The site on this target, an SRPBCC domain-containing protein from Alkalicoccobacillus, poses an awkward chemical problem. Its largely helical surface mixes greasy side chains, bare glycine backbone and charged groups, so a binder has to exclude water without stranding polar atoms. Every structure and outcome here was computed, and none came from an assay.

Target sequence: MEIPSIVQKTHINCSIDEVYKTLLSAQDWNQWFTDETTIDNHHITLVWTNWGKEKVTIKDGGRIINKIQNKHFSFEWSPGPELTTTVNFDLEEYNLGTDITVTETGYMEDHLHTLVYCAGGWGEALMLLKAYMEHGIKLRTSES

Starting binder, a 65-residue minibinder: SFELYGDNRLFEDENGDLVISTSMELYDDDGDPLYIYYYVYDASDDKYYYYEIYIDGDKIEYEIF

Here is the predicted structure of the unmutated complex.
């Protein structure tokens, strides 16, 4: 049985240089998606503090797989217990803006519920990024 | 094979407030829905609306955050 990949897309009315810089900037990640972020040559770590009703810290990210200037940024992800996936950001210029696609691969048959939640999560993440880059607003959706 | 579909929107409401709408649908090989999720986030209200339909029944559950 074939497991679908997560694919989410949107258009951002910003130059591809600006979108790419935003994805590679730890400080920018904190303005739309995370509370704390580190990015070095080999790893990206994304941290949410005070998450949910129990106010726990959640971390994700992993090894950086590939970076291609203004085209691609990819890294390992851990959406569930003993599940490692690959998250890919792909950029393409369109109408003076940027088409951005996030793809996540590596899901298994017994994680379909997690797959659907994470697919929705990446769709929301792209809308958060769009709000940040186009309006300068952090629409942070942490559950409090 | 399973089929996964999504729709994501960012728009301004009547008051100029930003709203996020995200939906995801997963279907089995027969085209029957396994999971359907719909999220609406309104920054002015800091609220979510959530809908879920189960394989074992046609129940819709609402959850507000």
């Amino acid at each position: 049985m074939e497991i679908p990949s997560i694919v989410q897309k949107t258009h951002i009315n910003c130059s591809i240089d600006e979108v790419y810089k935003t994805l590679l900037s730890a400080q920018d990640w904190n303005q739309w998606f995370t509370d704390e972020t580190t990015i070095d040559n080999h790893h990206i770590t994304l941290v949410w503090t005070n998450w949910g009703k129990e106010k726990v810290t959640i971390k994700d990210g992993g090894r950086i797989i590939n970076k291609i200037q203004n085209k691609h940024f990819s890294f390992e992800w851990s959406p569930g217990p003993e599940l490692t996936t690959t998250v890919n950001f792909d950029l393409e210029e369109y109408n003076l803006g940027t088409d951005i696609t996030v793809t996540e691969t590596g899901y298994m048959e017994d994680h379909l519920h997690t797959l659907v939640y994470c697919a929705g999560g990446w769709g929301e993440a792209l809308m958060l990024l769009k709000a940040y880059m186009e309006h300068g607003i952090k629409l942070r959706t942490s559950e409090s | 094979s399973f089929e996964l579909y999504g729709d994501n929107r960012l728009f301004e409401d009547e008051n100029g407030d930003l709203v996020i709408s995200t939906s995801m649908e997963l279907y089995d090989d027969d085209g029957d829905p396994l999971y359907i999720y719909y999220y609406v986030y309104d920054a002015s209200d800091d609220k979510y609306y959530y809908y879920e339909i189960y394989i074992d029944g046609d129940k819709i559950e609402y959850e507000i955050f």

The starting model laid the binder's β-strands across the target's helical surface. Residues below belong to the binder unless I label them as the target's.

It seemed that N8->A and I20->G, placed in the starting design, were unfavorable to predicted binding. The variant could not be docked reliably. N8 had hydrogen-bonded to target Q8, while I20 had nestled among target E124, M127, L128 and L139. Glycine would leave a hole there and loosen the strand, though the lost hydrogen bond may also have mattered.

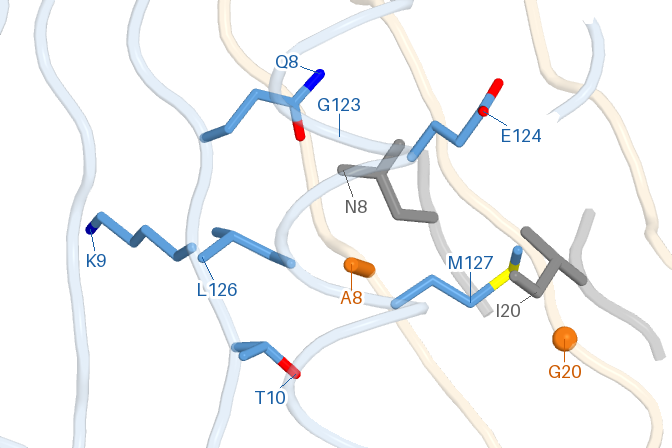
N8->A and I20->G near target Q8, G123, E124 and M127, with old side chains gray, new ones orange and target residues blue. In every panel, a dashed line is a polar contact in that particular model; only those that persist from model to model count as bonds in the text.

Carrying L4->F, N8->H, Y37->N and Y39->F, the binder was probably far weaker than the starting design, and its modelled position was uncertain. L4 had sat against target P4, I6 and L115. Y37 had covered target V116 and Y117 and hydrogen-bonded to target H113, a reach asparagine would struggle to match, but four simultaneous changes left the blame open.

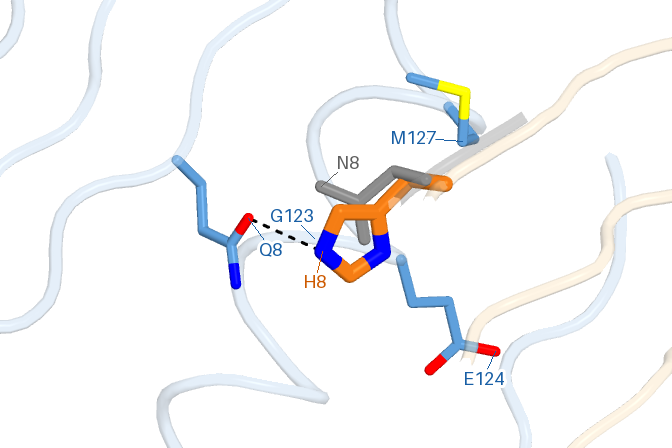
N8->H beside target Q8, G123, E124 and M127.

I'd call F2->Y with M24->V a predicted winner, and this became the best design so far. Y2 kept phenylalanine's contacts with target M1, I3, P4 and L112, and its hydroxyl added a hydrogen bond to target E109. V24, compact and well suited to a strand, touched target V116 and A119, where methionine had met target A119 and G120. Y39 and Y48 also gained contact with target E124. Either mutation could have driven the gain.

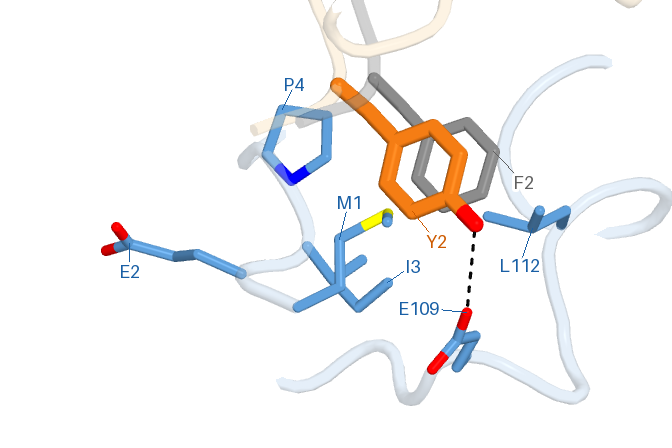
F2->Y among target M1, I3, P4, E109 and L112.

The binder with L4->I, R9->L, E12->H and E52->M was predicted to badly underperform the best design so far. No dependable complex emerged. Only L4 had been firmly engaged, so I suspect isoleucine's branching fitted poorly against target P4, I6 and L115, though the other mutations changed the binder's charge too.

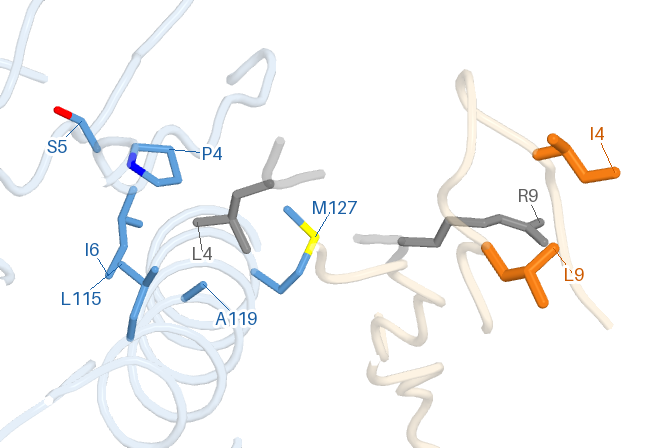
L4->I and R9->L overlaid on the earlier pose, near target P4, I6, L115 and M127.

D29->E with Y39->E seemed inconsequential for predicted binding, and neither was kept. The longer E29 reached target M1. E39 gave up tyrosine's hydrogen bonds to target E124 and the backbone of target G120, and put a negative charge near that same glutamate. That looked costly, and the contacts did not clearly explain the tie.

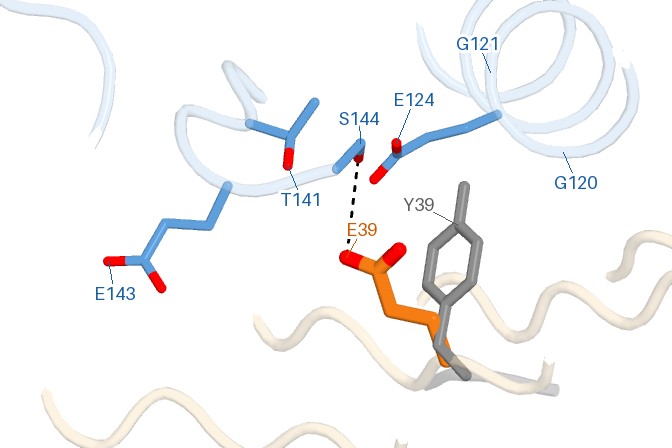
Y39->E near target G120, E124 and T141.

Carrying G6->M, Y62->D and I64->Y, the binder was probably no different from the best design so far, which stayed in place. M6 added contact with target V7 and Q8, while positions 62 and 64 remained clear of the target. Elsewhere, Y48 lost its hold on target E124 and Y39 its bond to target G120, so gains and losses may have cancelled.

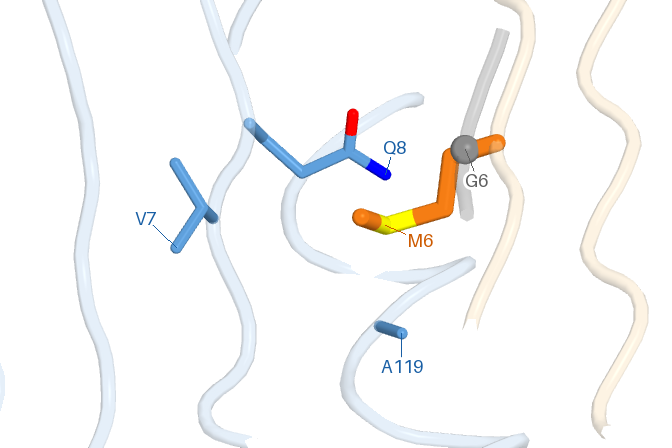
G6->M beside target V7, Q8 and A119.

I'd call T22->V with D46->N a winner for predicted binding, and both were carried forward. T22 had rested on target G120, and V22 touched target E124 as well. Valine replaces threonine's hydroxyl with a methyl, plausibly a better cover for a glycine patch. N46 shed a negative charge near target E143 and met target S144, which could also have helped.

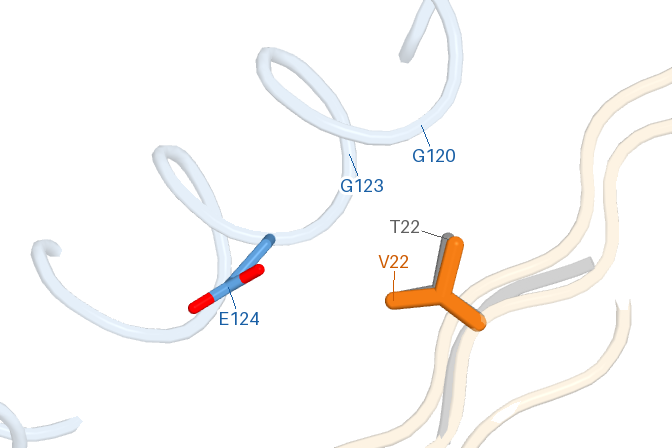
T22->V against target G120, G123 and E124.

The binder with L18->A and F65->I underperformed the best design so far in the prediction. L18 had spanned target H135 and L139, but alanine reached only the leucine, and A43 and N46 lost their target contacts too. Position 65 was unengaged either way, making the shortened side chain at 18 the likelier cause.

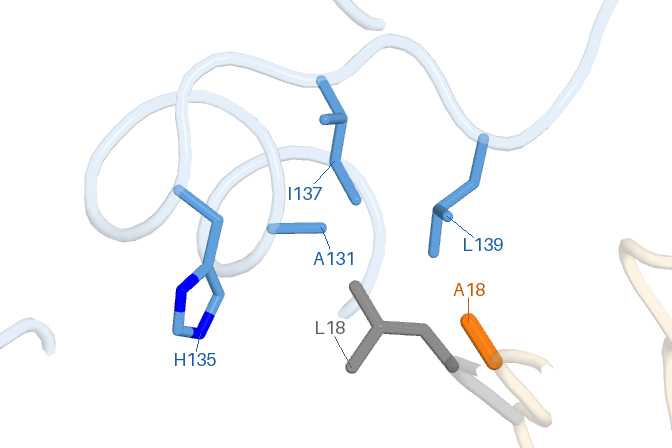
L18->A near target A131, H135 and L139.

It seemed that R9->M, L10->N, Y41->D and A43->V were strongly unfavorable to predicted binding, and the model could not settle on a placement. L10 had lain against target M127, K130 and A131, while Y41 had covered target L139 and hydrogen-bonded to its backbone. Small polar replacements presumably served both greasy spots poorly.

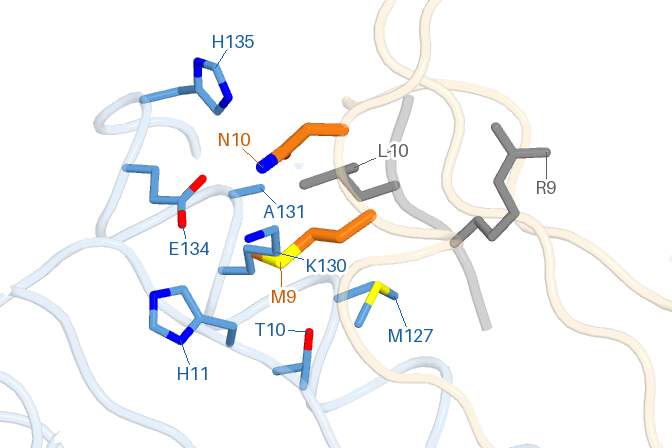
L10->N and R9->M superimposed on the earlier pose, near target M127, K130, A131 and H135.

Carrying G6->Q, L18->H, L26->Q and Y62->V, the binder was probably much weaker than the best design so far. Its docking was unreliable. L26 had covered target L112 and V116, and L18 target H135 and L139, so making both more polar plausibly weakened two separate hydrophobic patches.

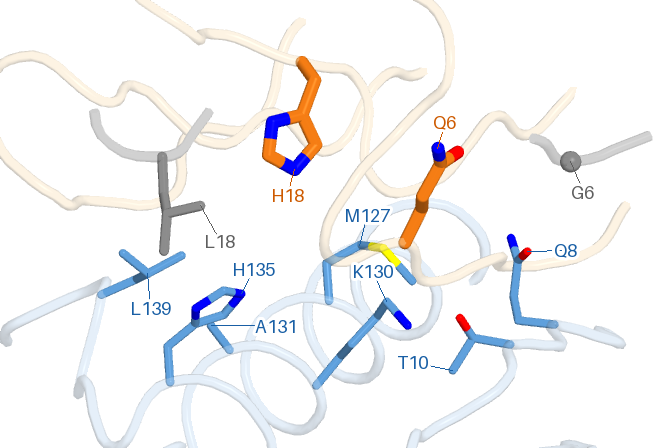
L18->H and G6->Q laid onto the earlier pose, with target Q8, H135 and L139.

I'd call R9->H with E12->M neutral for predicted binding, and they were dropped. Position 9 only grazed target M127 before and after, and M12 merely brushed target H135. Both apparently lay too near the rim to matter much.

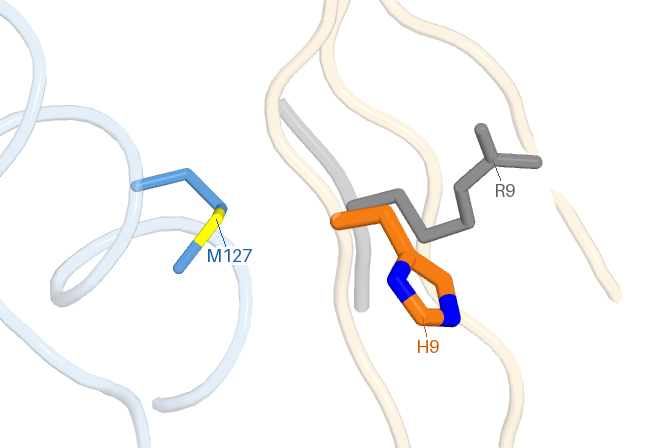
R9->H beside target M127.

The binder with L10->E, Y35->A and A43->I was predicted to fall far short of the best design so far, with no trustworthy binding geometry. Glutamate brought charge to L10's largely nonpolar spot by target M127 and A131, and alanine removed the ring that had covered target H113 and V116. Isoleucine might also have crowded target L139.

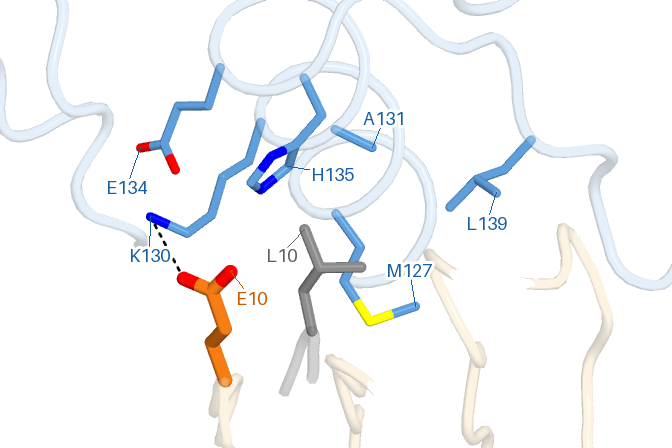
L10->E among target M127, K130, A131 and E134.

It seemed that L4->F, L10->F, V22->T and Y62->R were very unfavorable to predicted binding, although the complex still formed in the model. F4 lost leucine's contact with target L115, F10 traded target M127 for H135, and T22 met target G123 instead of G120 and E124. I20 slipped off target E124 and L128. I infer that the bulkier rings shifted the sheet, though the restored hydroxyl at 22 may have contributed.

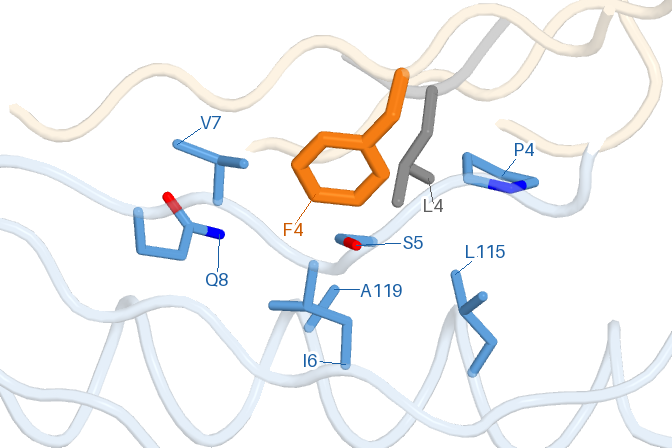
L4->F near target P4, I6, V7, L115 and A119.

Carrying N8->H, L18->M and I55->P, the binder was probably stronger than the best design so far, and it took over. N8 had by then only been resting on target G123 and M127. H8 kept those contacts and hydrogen-bonded to target Q8 and the backbone of target K9. M18 held target L139 but not H135, and P55 stayed off the interface. Histidine offered the clearest explanation, which suggested it had not by itself sunk the earlier variant containing it.

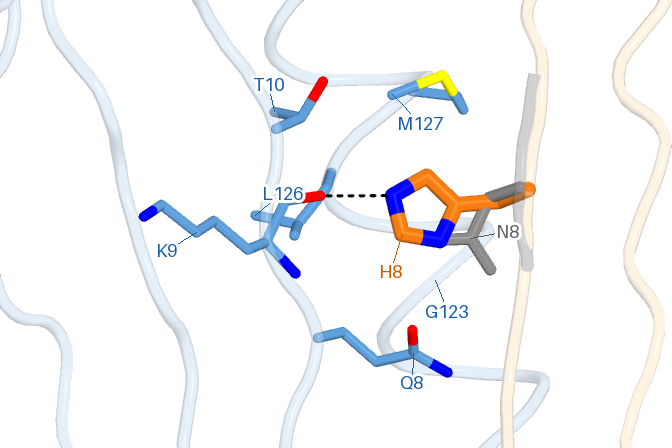
N8->H among target Q8, K9, G123 and M127.

I'd call Y2->M with L4->A a heavy loser for predicted binding. No convincing complex was found. Methionine lacked the ring that had covered target M1, I3, P4 and L112 and the hydroxyl that had bonded to target E109. Alanine was presumably too short to replace L4 against target I6 and L115.

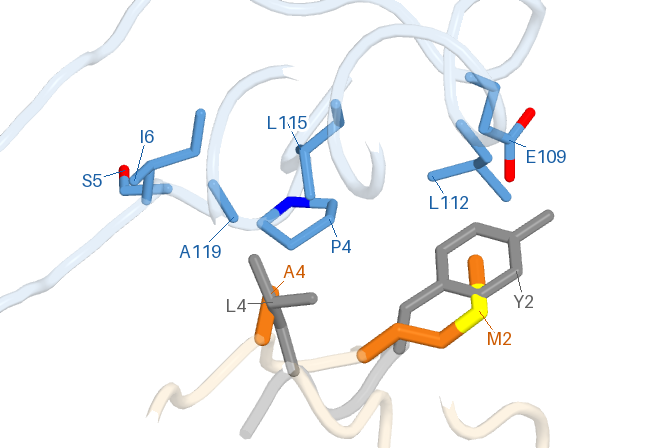
Y2->M and L4->A near target P4, I6, E109, L112 and L115.

The binder with L26->K, Y62->S and F65->R was predicted to underperform the best design so far by a wide margin, and could not be placed with certainty. Y62 and F65 had contributed little contact. I suspect the lysine, which put a charge where L26 had covered target L112 and V116, echoing the variant with glutamine there.

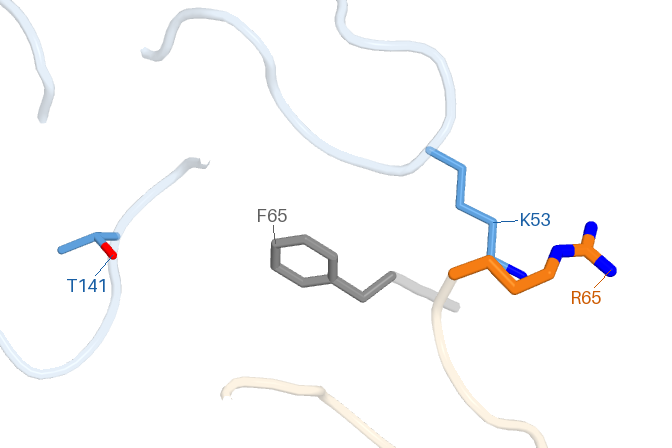
F65->R overlaid on the earlier pose, near target K53 and T141.

It seemed that Y2->M, G6->S and V24->R were highly unfavorable to predicted binding, again leaving the pose unresolved. The tyrosine's contacts were sacrificed once more, and a long, charged arginine replaced the valine tucked against target V116 and A119. Either could have been enough.

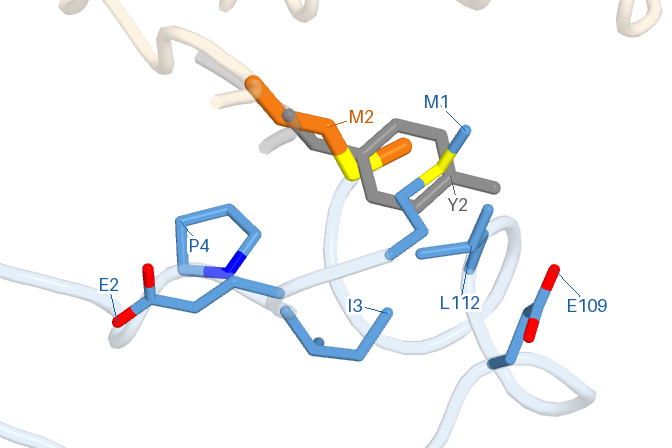
Y2->M among target M1, I3, P4, E109 and L112.

Carrying Y39->L, E52->F, I64->Y and F65->R, the binder was probably stronger than the best design so far, and all were kept. Where E52 had made no lasting contact, F52 covered target H113, V116 and Y117. R65, replacing a phenylalanine that had skimmed target K53, formed a salt bridge with target E124 and a backbone hydrogen bond with target E143. L39 lost tyrosine's hydrogen bonds but still touched target E124, perhaps making room for the arginine, while Y64 only brushed target E143. F52 and R65 looked most useful, but neither was tested alone.

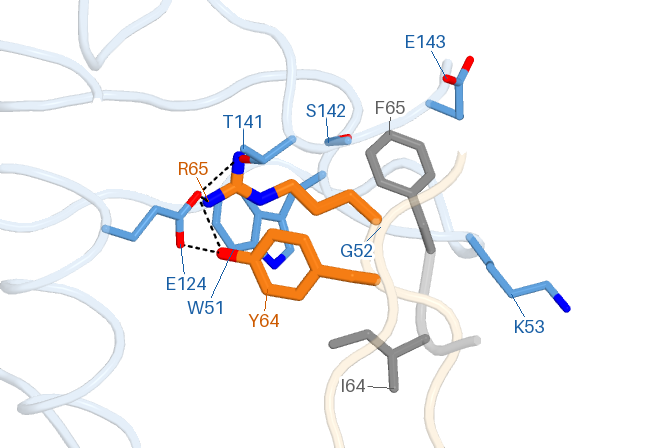
F65->R and I64->Y near target K53, E124, S142 and E143.

I'd call L4->A, L10->R, Y37->R and Y64->F a severe loser for predicted binding, with no credible docking. Alanine withdrew L4's contact with target P4 and L115. The arginines placed charges where L10 had met target M127, K130 and A131, and Y37 target Y117 and G120, probably spoiling both fits.

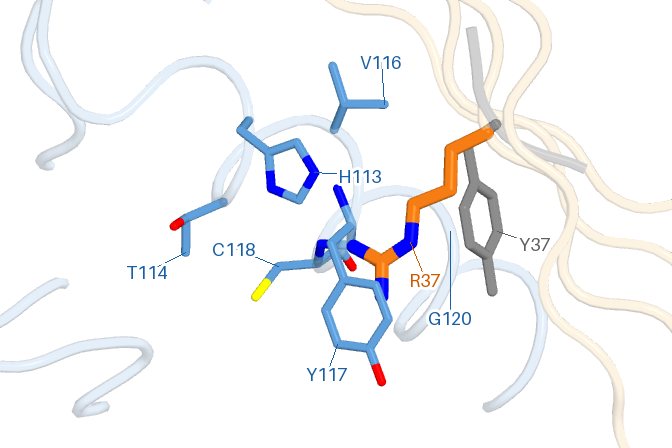
Y37->R superimposed on the earlier pose, near target H113, V116, Y117 and G120.

The best design overall carried F2->Y, N8->H, L18->M, T22->V, M24->V, Y39->L, D46->N, E52->F, I55->P, I64->Y and F65->R. It was predicted to bind far better than the start, with a confidently modelled interface.

Final sequence: SYELYGDHRLFEDENGDMVISVSVELYDDDGDPLYIYYLVYDASDNKYYYYFIYPDGDKIEYEYR

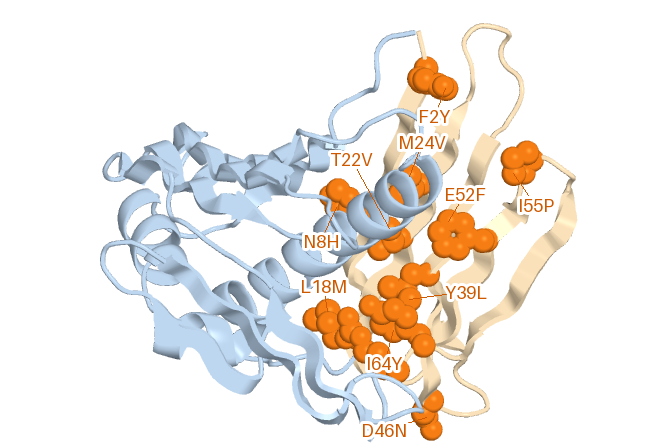
The final complex, with the target pale blue, the binder pale orange and the side chains that differ from the start as orange spheres.

For this target, the predictions favored a hydrophobic sheet face matched closely in size to the helical surface. That meant leucines at 4, 10 and 26, isoleucine at 20, leucine or methionine at 18, and compact valines at 22 and 24 over target V116, A119 and G120. Aromatic rings at 35, 37 and 52 covered the area around target H113, V116 and Y117. Polar groups were favored where they had a partner: Y2 with target E109, H8 with target Q8 and K9, and R65 with target E124.

The predictions disfavored variants that cut the central side chains down to alanine or glycine, put polar or charged groups at 10, 24 or 26, or enlarged both 4 and 10 to phenylalanine. Positions 6, 9, 12 and 62 looked more forgiving. Since the mutations always came in groups, these preferences remain inferences from the modelled contacts.